A surface that mixes exposed leucines and aromatic rings with acidic and basic side chains poses a chemical problem: a binder has to cover the greasy parts while leaving each nearby charge with either a partner or access to water. The target here, a co-chaperone DjlA N-terminal domain-containing protein from Cytophaga, presents such a surface to a helical minibinder of 92 residues.

Target sequence: MVYKFFSKKEGEVKNHLVEYLRLLNADKQERPAEVQKIIDIAEKNGMRGNEIRSLMTDINADKVKTQPQTNEERFDQLFYLLNLILNDNLLDETEFDFCNEIGLLIGYTPSKVPLIIREMYNGIKYELTEEEIREKVTNLLK

Starting binder sequence: SRKARAERLLREHQAVFLRLFAILTERYKLKGFIKAHGPDTGGGKVAQEEIAELDKMLKEAVAEYDRIMARVSEVLDGVKSPREAMRKLKRM

Co-folded model of the target and the binder:
Amino acid sequence: MVYKFFSKKEGEVKNHLVEYLRLLNADKQERPAEVQKIIDIAEKNGMRGNEIRSLMTDINADKVKTQPQTNEERFDQLFYLLNLILNDNLLDETEFDFCNEIGLLIGYTPSKVPLIIREMYNGIKYELTEEEIREKVTNLLK
Amino acid sequence: SRKARAERLLREHQAVFLRLFAILTERYKLKGFIKAHGPDTGGGKVAQEEIAELDKMLKEAVAEYDRIMARVSEVLDGVKSPREAMRKLKRM
């Protein structure tokens, strides 16, 4: 459980969820399962009905497209997502698929995304430092 | 020793965990293949059969993951996760 990470950063949690919604909404494909997953993450992080409605109204197609331009930014966004959705359970199939879609949308090479998710998730679960995990992901990108 | 047993169990747990990701990765690739070639092609039908087998393997691996975590919890006085177990081992 990443309780300490989220308790000080509730406004940042909402802002990141809005950014993921905007990435999904900018894509030309309908993604109802992915949108529902963001709502589920919001509920797990303690957002109430009025906050979730606010989250959904904050997605605005004309504000979009904060796609990262560097691998450092890509790491930060995907690593933050994994910290948001991780509890101390397995990453199930739907969570894996969701993380893969976000990894593609933020600009990682498609063939590398599943491997990057594995390294991040494994590192978080088995207590590697963020720096150790970043190094492993950097090696995958070479 | 108790610490050595817990460390061995955590290594086994990690191995099962890595197998889970290998299964999910292969499944994701097969879904991409089906999307690219069509579900009604000969290759698409074979890929769907392979996904069904991977789903059976996934269910078994999840069960094994949970069984090993239960053994870790037992050895380490009720820890609920690999992260909690690792923290406790560092204090031992």

Every structure and change in binding described here is a computational prediction, not an experimental observation. Each step makes substitutions in the parent sequence, meaning the best binder so far, and is judged against it. Residues belong to the binder unless identified as the target's.

Step 1 applies H13S/F17Q/G44S to the starting binder, and predicted affinity rises. On helix 1, S13 keeps the histidine's hydrogen bond to target Y126. F17 lay against target L90, Y121, N122, K125 and Y126; the glutamine still touches the first two and forms a hydrogen bond with target N122. An amide may suit this partly polar spot better than a ring, though no single substitution can take the credit. Position 44, on helix 2, has no lasting contact either way, and R27 moves its salt bridge from target E93 to D97. All three substitutions enter the parent sequence.

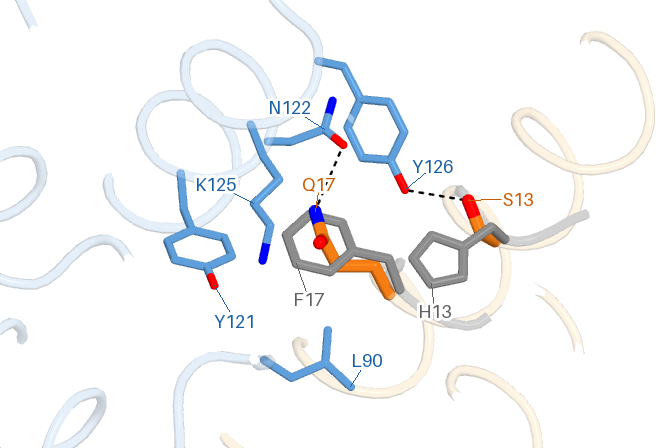
F17Q and H13S beside target L90, Y121, N122, K125 and Y126, with old side chains gray, new ones orange and target residues blue. Here and below, any dashes link polar atoms that lie close in one sampled model; a bond that most other predictions lack is treated as absent in the text.

Step 2, Q14I/Y65L, is predicted to weaken binding greatly. In the parent sequence, Q14 on helix 1 hydrogen-bonds with target N122 and Y126, while Y65 on helix 2 rests against target L90. The variant cannot be placed reliably on the target. Losing the amide, the broad ring or both may be responsible, and the parent sequence stands.

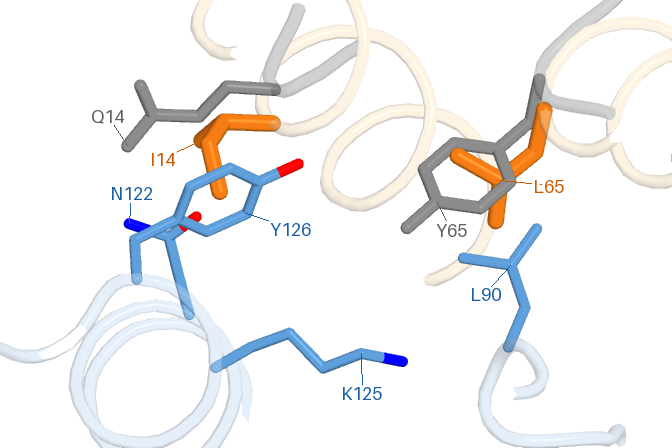
Q14I and Y65L overlaid on the parent's pose, near target L90, N122, K125 and Y126.

With F21W/Y28L/M86T in step 3, the binder is far less likely to bind, by the model. F21 on helix 1 normally sits in a pocket formed by target L91, F96, I117, R118 and Y121. Farther along, Y28 covers target F96, D97 and N100, and M86 on helix 3 meets target Y126 and E127. No dependable complex emerges. Tryptophan may overfill the pocket, while the two smaller residues may give up useful surface.

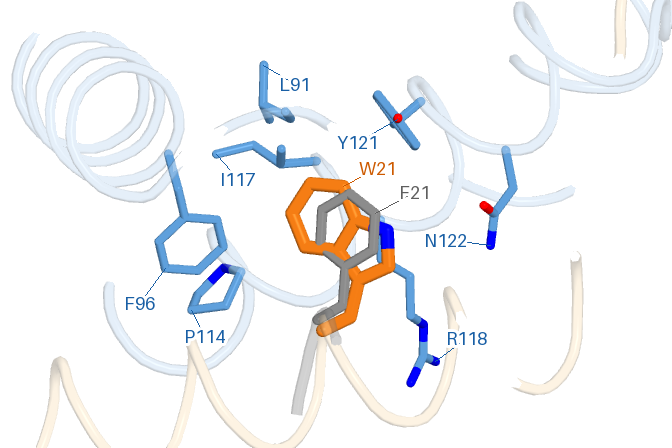
F21W among target L91, F96, I117, R118 and Y121.

Step 4 tries Q17I/K31R/Y65L, and predicted affinity falls steeply. The new binding geometry is uncertain. Arginine could in principle preserve the salt bridge from K31, on helix 1, to target D97. Isoleucine, however, cannot reproduce the hydrogen bond from Q17 to target N122, and the ring that touches target L90 is again removed.

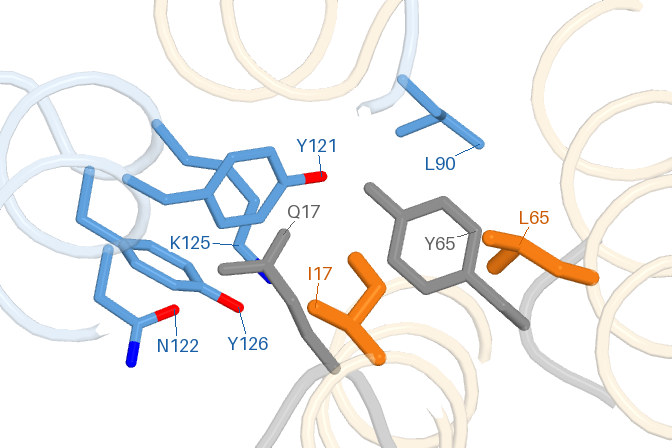
Q17I and Y65L with target L90, Y121, N122 and Y126.

In step 5, Q14N/S81D makes binding much less likely, by the model. Asparagine retains the amide but is one carbon shorter, and N14 loses both hydrogen bonds and only grazes target Y126. Reach therefore seems to matter along with polarity. Loop residue 81 also loses its contact with target D88, plausibly because two aspartates repel each other.

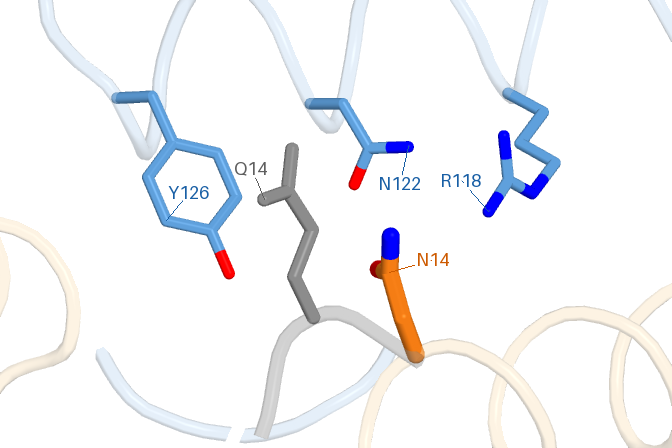
Q14N near target R118, N122 and Y126.

Step 6 introduces L10F/R83Q, and predicted affinity is essentially unchanged. On helix 1, F10 leans on target Y126, which leucine hardly reached. On helix 3, Q83 gives up the arginine's salt bridge to target E127 but still touches that residue and hydrogen-bonds to the backbone of target K125. The bond from S13 to target Y126 also disappears. Gains and losses may cancel, and neither substitution is kept.

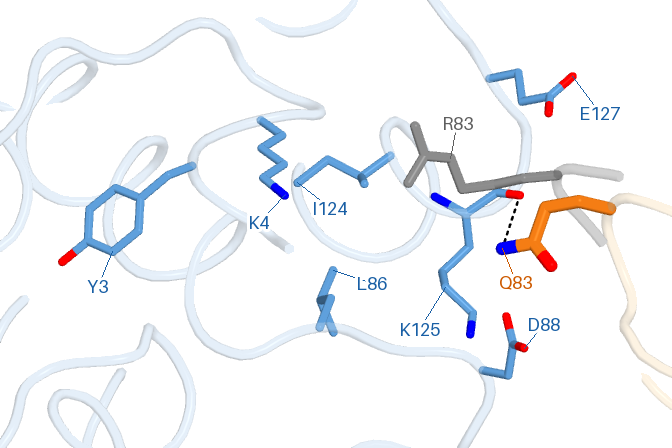
R83Q with target D88, I124, K125 and E127.

S13L/L20I, in step 7, leaves the binder about as likely to bind, by the model. I20 on helix 1 touches target L90 as leucine did, a conservative exchange between hydrophobic side chains. L13 cannot make the serine's hydrogen bond to target Y126, which suggests that this bond is dispensable. The parent sequence is retained.

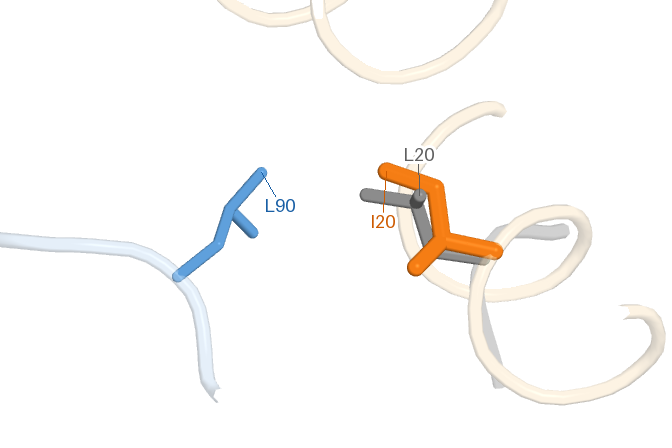
L20I next to target L90.

Step 8 tests Q14R/K35Y, which is predicted to weaken binding severely. K35 on helix 1 only brushes target Q29, whereas Q14 is closely engaged with target N122 and Y126. A long, charged arginine may fit poorly where the neutral amide sat. With no trustworthy structure for the variant, though, the tyrosine cannot be excluded as a cause.

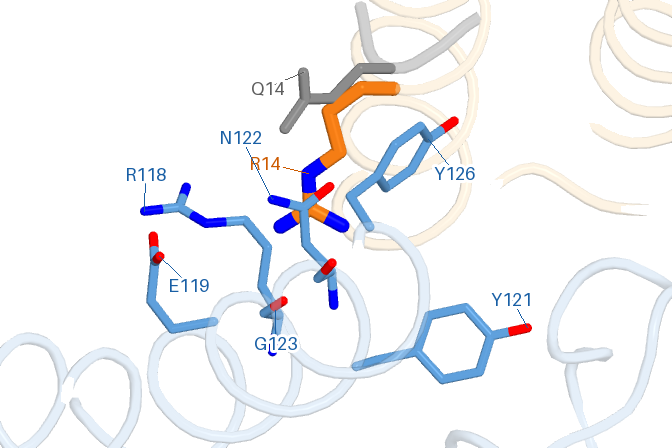
Q14R superimposed on the parent's pose, with target R118, E119, N122 and Y126.

For step 9, the substitutions are F21Q/L58V, and predicted affinity falls sharply. Q21 gains a hydrogen bond to target N122 but loses the ring's contacts with target L91, I117 and Y121. A new hydrogen bond probably cannot repay that much hydrophobic packing. On helix 2, the smaller V58 nearly loses touch with target E93, while D55 comes unfavorably close to that same negative charge.

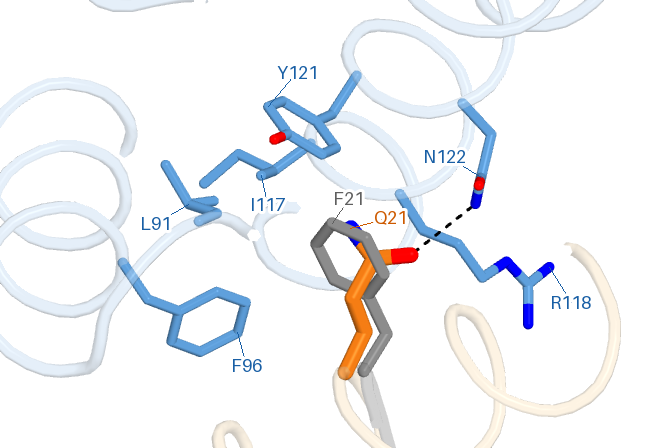
F21Q amid target L91, F96, I117, R118, Y121 and N122.

Step 10 brings in L24H/P82W, and the model makes binding far less likely. H24 on helix 1 keeps the leucine's contacts with target E93 and F96 and adds a hydrogen bond to the backbone of target L91. W82 on helix 3 touches target K125 and Y126 as proline did, but neighboring R83 loses its backbone hydrogen bond to target K125. Since other polar contacts are gained, the contacts alone do not explain so large a drop. Burying a polar ring or disturbing helix 3 might contribute.

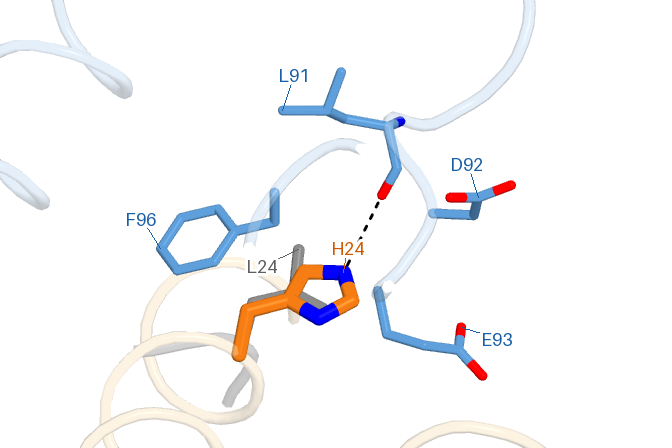
L24H alongside target L91, D92, E93 and F96.

In step 11, L10F/F21L/Y28Q is predicted to weaken binding drastically, and no reliable bound arrangement is found. L10F was tolerated in step 6, so suspicion falls on the other two substitutions. Together they remove both rings that lie against target F96, leaving a smaller aliphatic side chain and a polar one in their place.

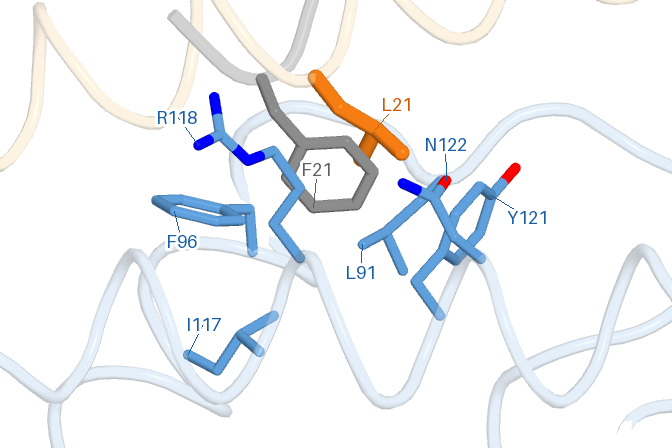
F21L with target L91, F96, I117, R118 and Y121.

Step 12 combines L10P/T25Q/R87V, and predicted affinity falls a long way. The variant has no well-defined position on the target, and each substitution offers a possible reason. Proline tends to disrupt helices, glutamine may crowd the spot where T25 on helix 1 meets target P114, and valine cannot replace the salt bridge from R87 on helix 3 to target E127.

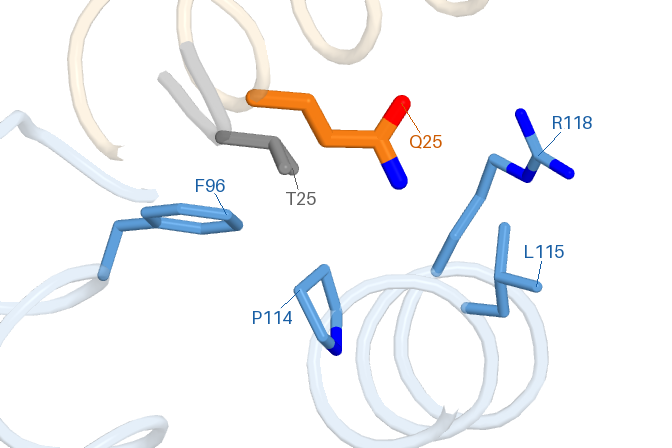
T25Q near target F96, P114, L115 and R118.

With S13D/L58F in step 13, the binder is less likely to bind, by the model. D13 still hydrogen-bonds to target Y126 and F58 still touches target E93, so the direct contacts explain little. The cost may be indirect, since D55 again approaches the like charge of target E93 and R83 loses its packing against target K125.

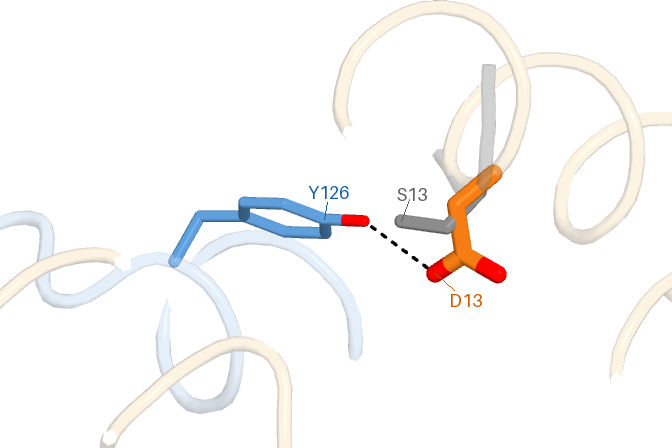
S13D beside target Y126.

Step 14, S13F/F21L/R27N, brings a large fall in predicted affinity. The binder now sits differently on the target. F13 has no stable partner, and L21 touches target L91, E93 and F96, away from the side of the pocket formed by target I117, R118 and Y121. Position 27 on helix 1 trades its salt bridge with target D97 for a hydrogen bond with target N122. Removing a hydrophobic anchor and a charge pair together may leave too little to fix the helix in place.

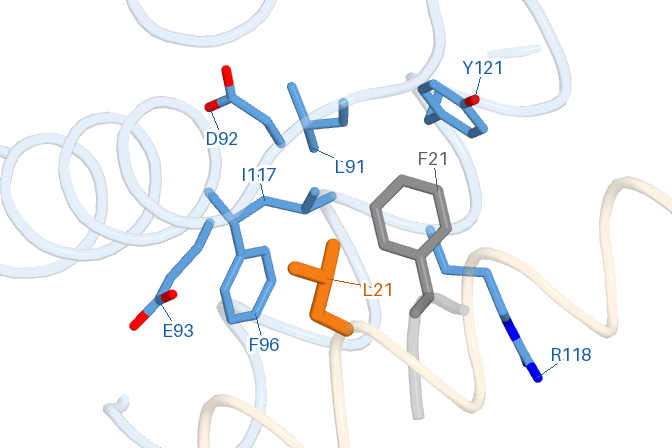
F21L shown with target L91, E93, F96, I117 and Y121.

Step 15 makes Q17R/P82V, which is predicted to weaken binding. R17 stays against target L90 and Y121 but hydrogen-bonds to target Y126 instead of N122. V82 scarcely reaches target K125, where proline lay against both that residue and target Y126, and R83 again loses its backbone hydrogen bond. Both replacements of P82 coincide with this loss, suggesting that proline helps position the adjacent backbone.

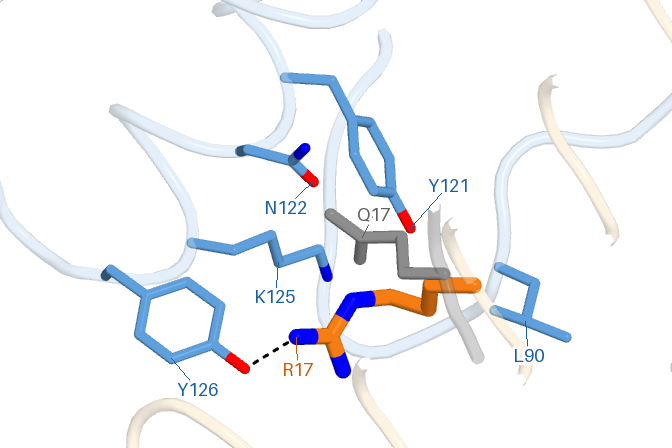
Q17R among target L90, Y121, N122, K125 and Y126.

In step 16, Q17M/R27D/Y65F leaves the binder much less likely to bind, by the model, with no credible complex to inspect. Methionine lacks the hydrogen-bonding amide of Q17, and phenylalanine lacks the hydroxyl of Y65. The charge reversal is an obvious suspect, because it puts an acid where arginine faced the target's acidic E93 and D97.

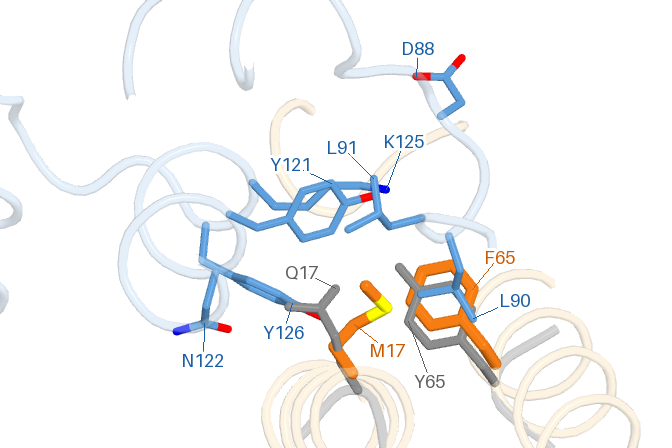
Q17M and Y65F laid over the parent's pose, with target D88, L90, Y121 and N122.

Step 17 tries A61V/K90R, and predicted affinity rises. The binder's K90, on helix 3, made only glancing contact with target E127. R90 forms both a salt bridge with its side chain and a hydrogen bond to its backbone, as arginine's long reach and branched tip allow. This is the likelier source of the gain, since position 61 on helix 2 has no lasting target contact before or after, although valine could act within the binder. Both substitutions join the parent sequence.

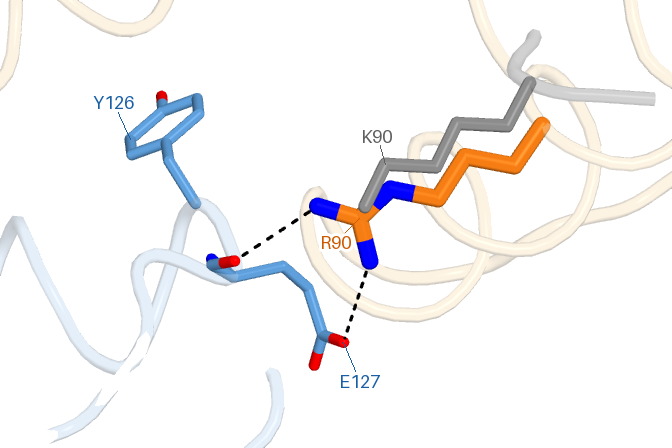
K90R with target Y126 and E127.

Step 18 adds F21E/S81Y/R83F to this new parent sequence and is predicted to weaken binding greatly. The model cannot settle on a complex. Glutamate would bring a charge into the largely hydrophobic pocket around F21, which is usually costly, and F83 cannot form the arginine's salt bridge with target E127. Tyrosine also adds bulk where S81 only skims target D88.

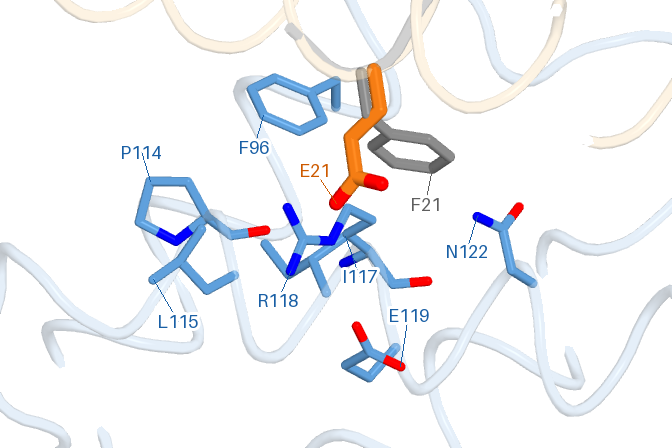
F21E overlaid on the parent's pose, near target F96, P114, I117 and R118.

Step 19 tests F21Y/R87K, and predicted affinity falls steeply. Y21 keeps target R118 and Y121 but loses target L91, F96 and I117, and Y28 also parts from target F96. The hydrophobic side of the pocket may have no place for even one added hydroxyl. Meanwhile, K87 touches target E127 without the arginine's salt bridge, so either conservative substitution could contribute. Neither is kept.

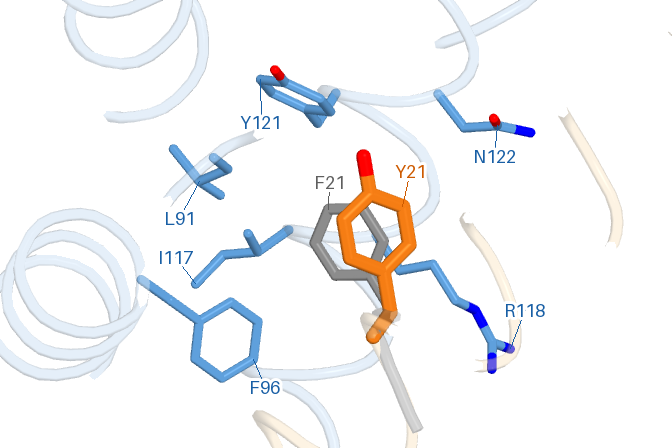
F21Y surrounded by target L91, F96, I117, R118 and Y121.

The best design overall carries H13S/F17Q/G44S/A61V/K90R, from steps 1 and 17, and is predicted to bind more strongly than the starting binder. Its interface is modelled with confidence, and in it Q17 hydrogen-bonds to target Y126 rather than N122.

Final binder sequence: SRKARAERLLRESQAVQLRLFAILTERYKLKGFIKAHGPDTGGSKVAQEEIAELDKMLKEVVAEYDRIMARVSEVLDGVKSPREAMRKLRRM

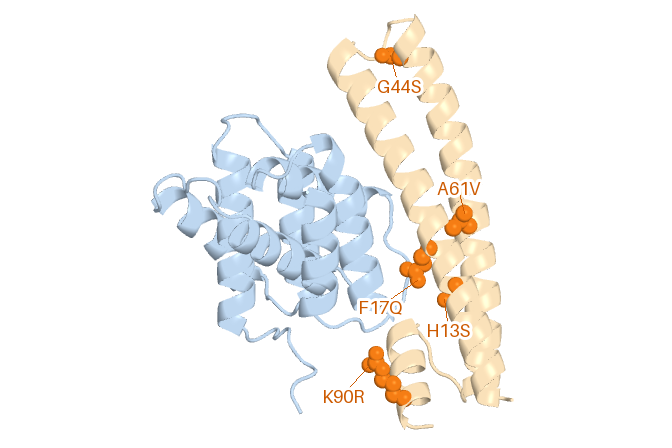
The whole final complex, with the target pale blue, the binder pale orange and side chains that differ from the start as orange spheres.

The predictions favor a binder with a hydrophobic center built on phenylalanine at position 21, seated among target L91, F96, I117, R118 and Y121. Every variant that makes this residue larger, smaller, more polar or charged has much lower predicted affinity, although each also carries other substitutions. Around it, L24 and Y28 cover target F96, while Y65 and a leucine or isoleucine at position 20 cover target L90.

Near target N122 and Y126, the predictions favor neutral hydrogen-bonding side chains with glutamine's reach at positions 14 and 17, whereas position 13 appears more tolerant. The acidic edges are best met by positive charges: R27 and K31 for target D97, and arginines at 87 and 90 for target E127, with the charge at 83 seemingly less important. P82 is worth keeping for the neighboring backbone bond to target K125. The changes to avoid are those that disturb the aromatic center, replace Q14, or bring acidic side chains toward target D88, E93 and D97.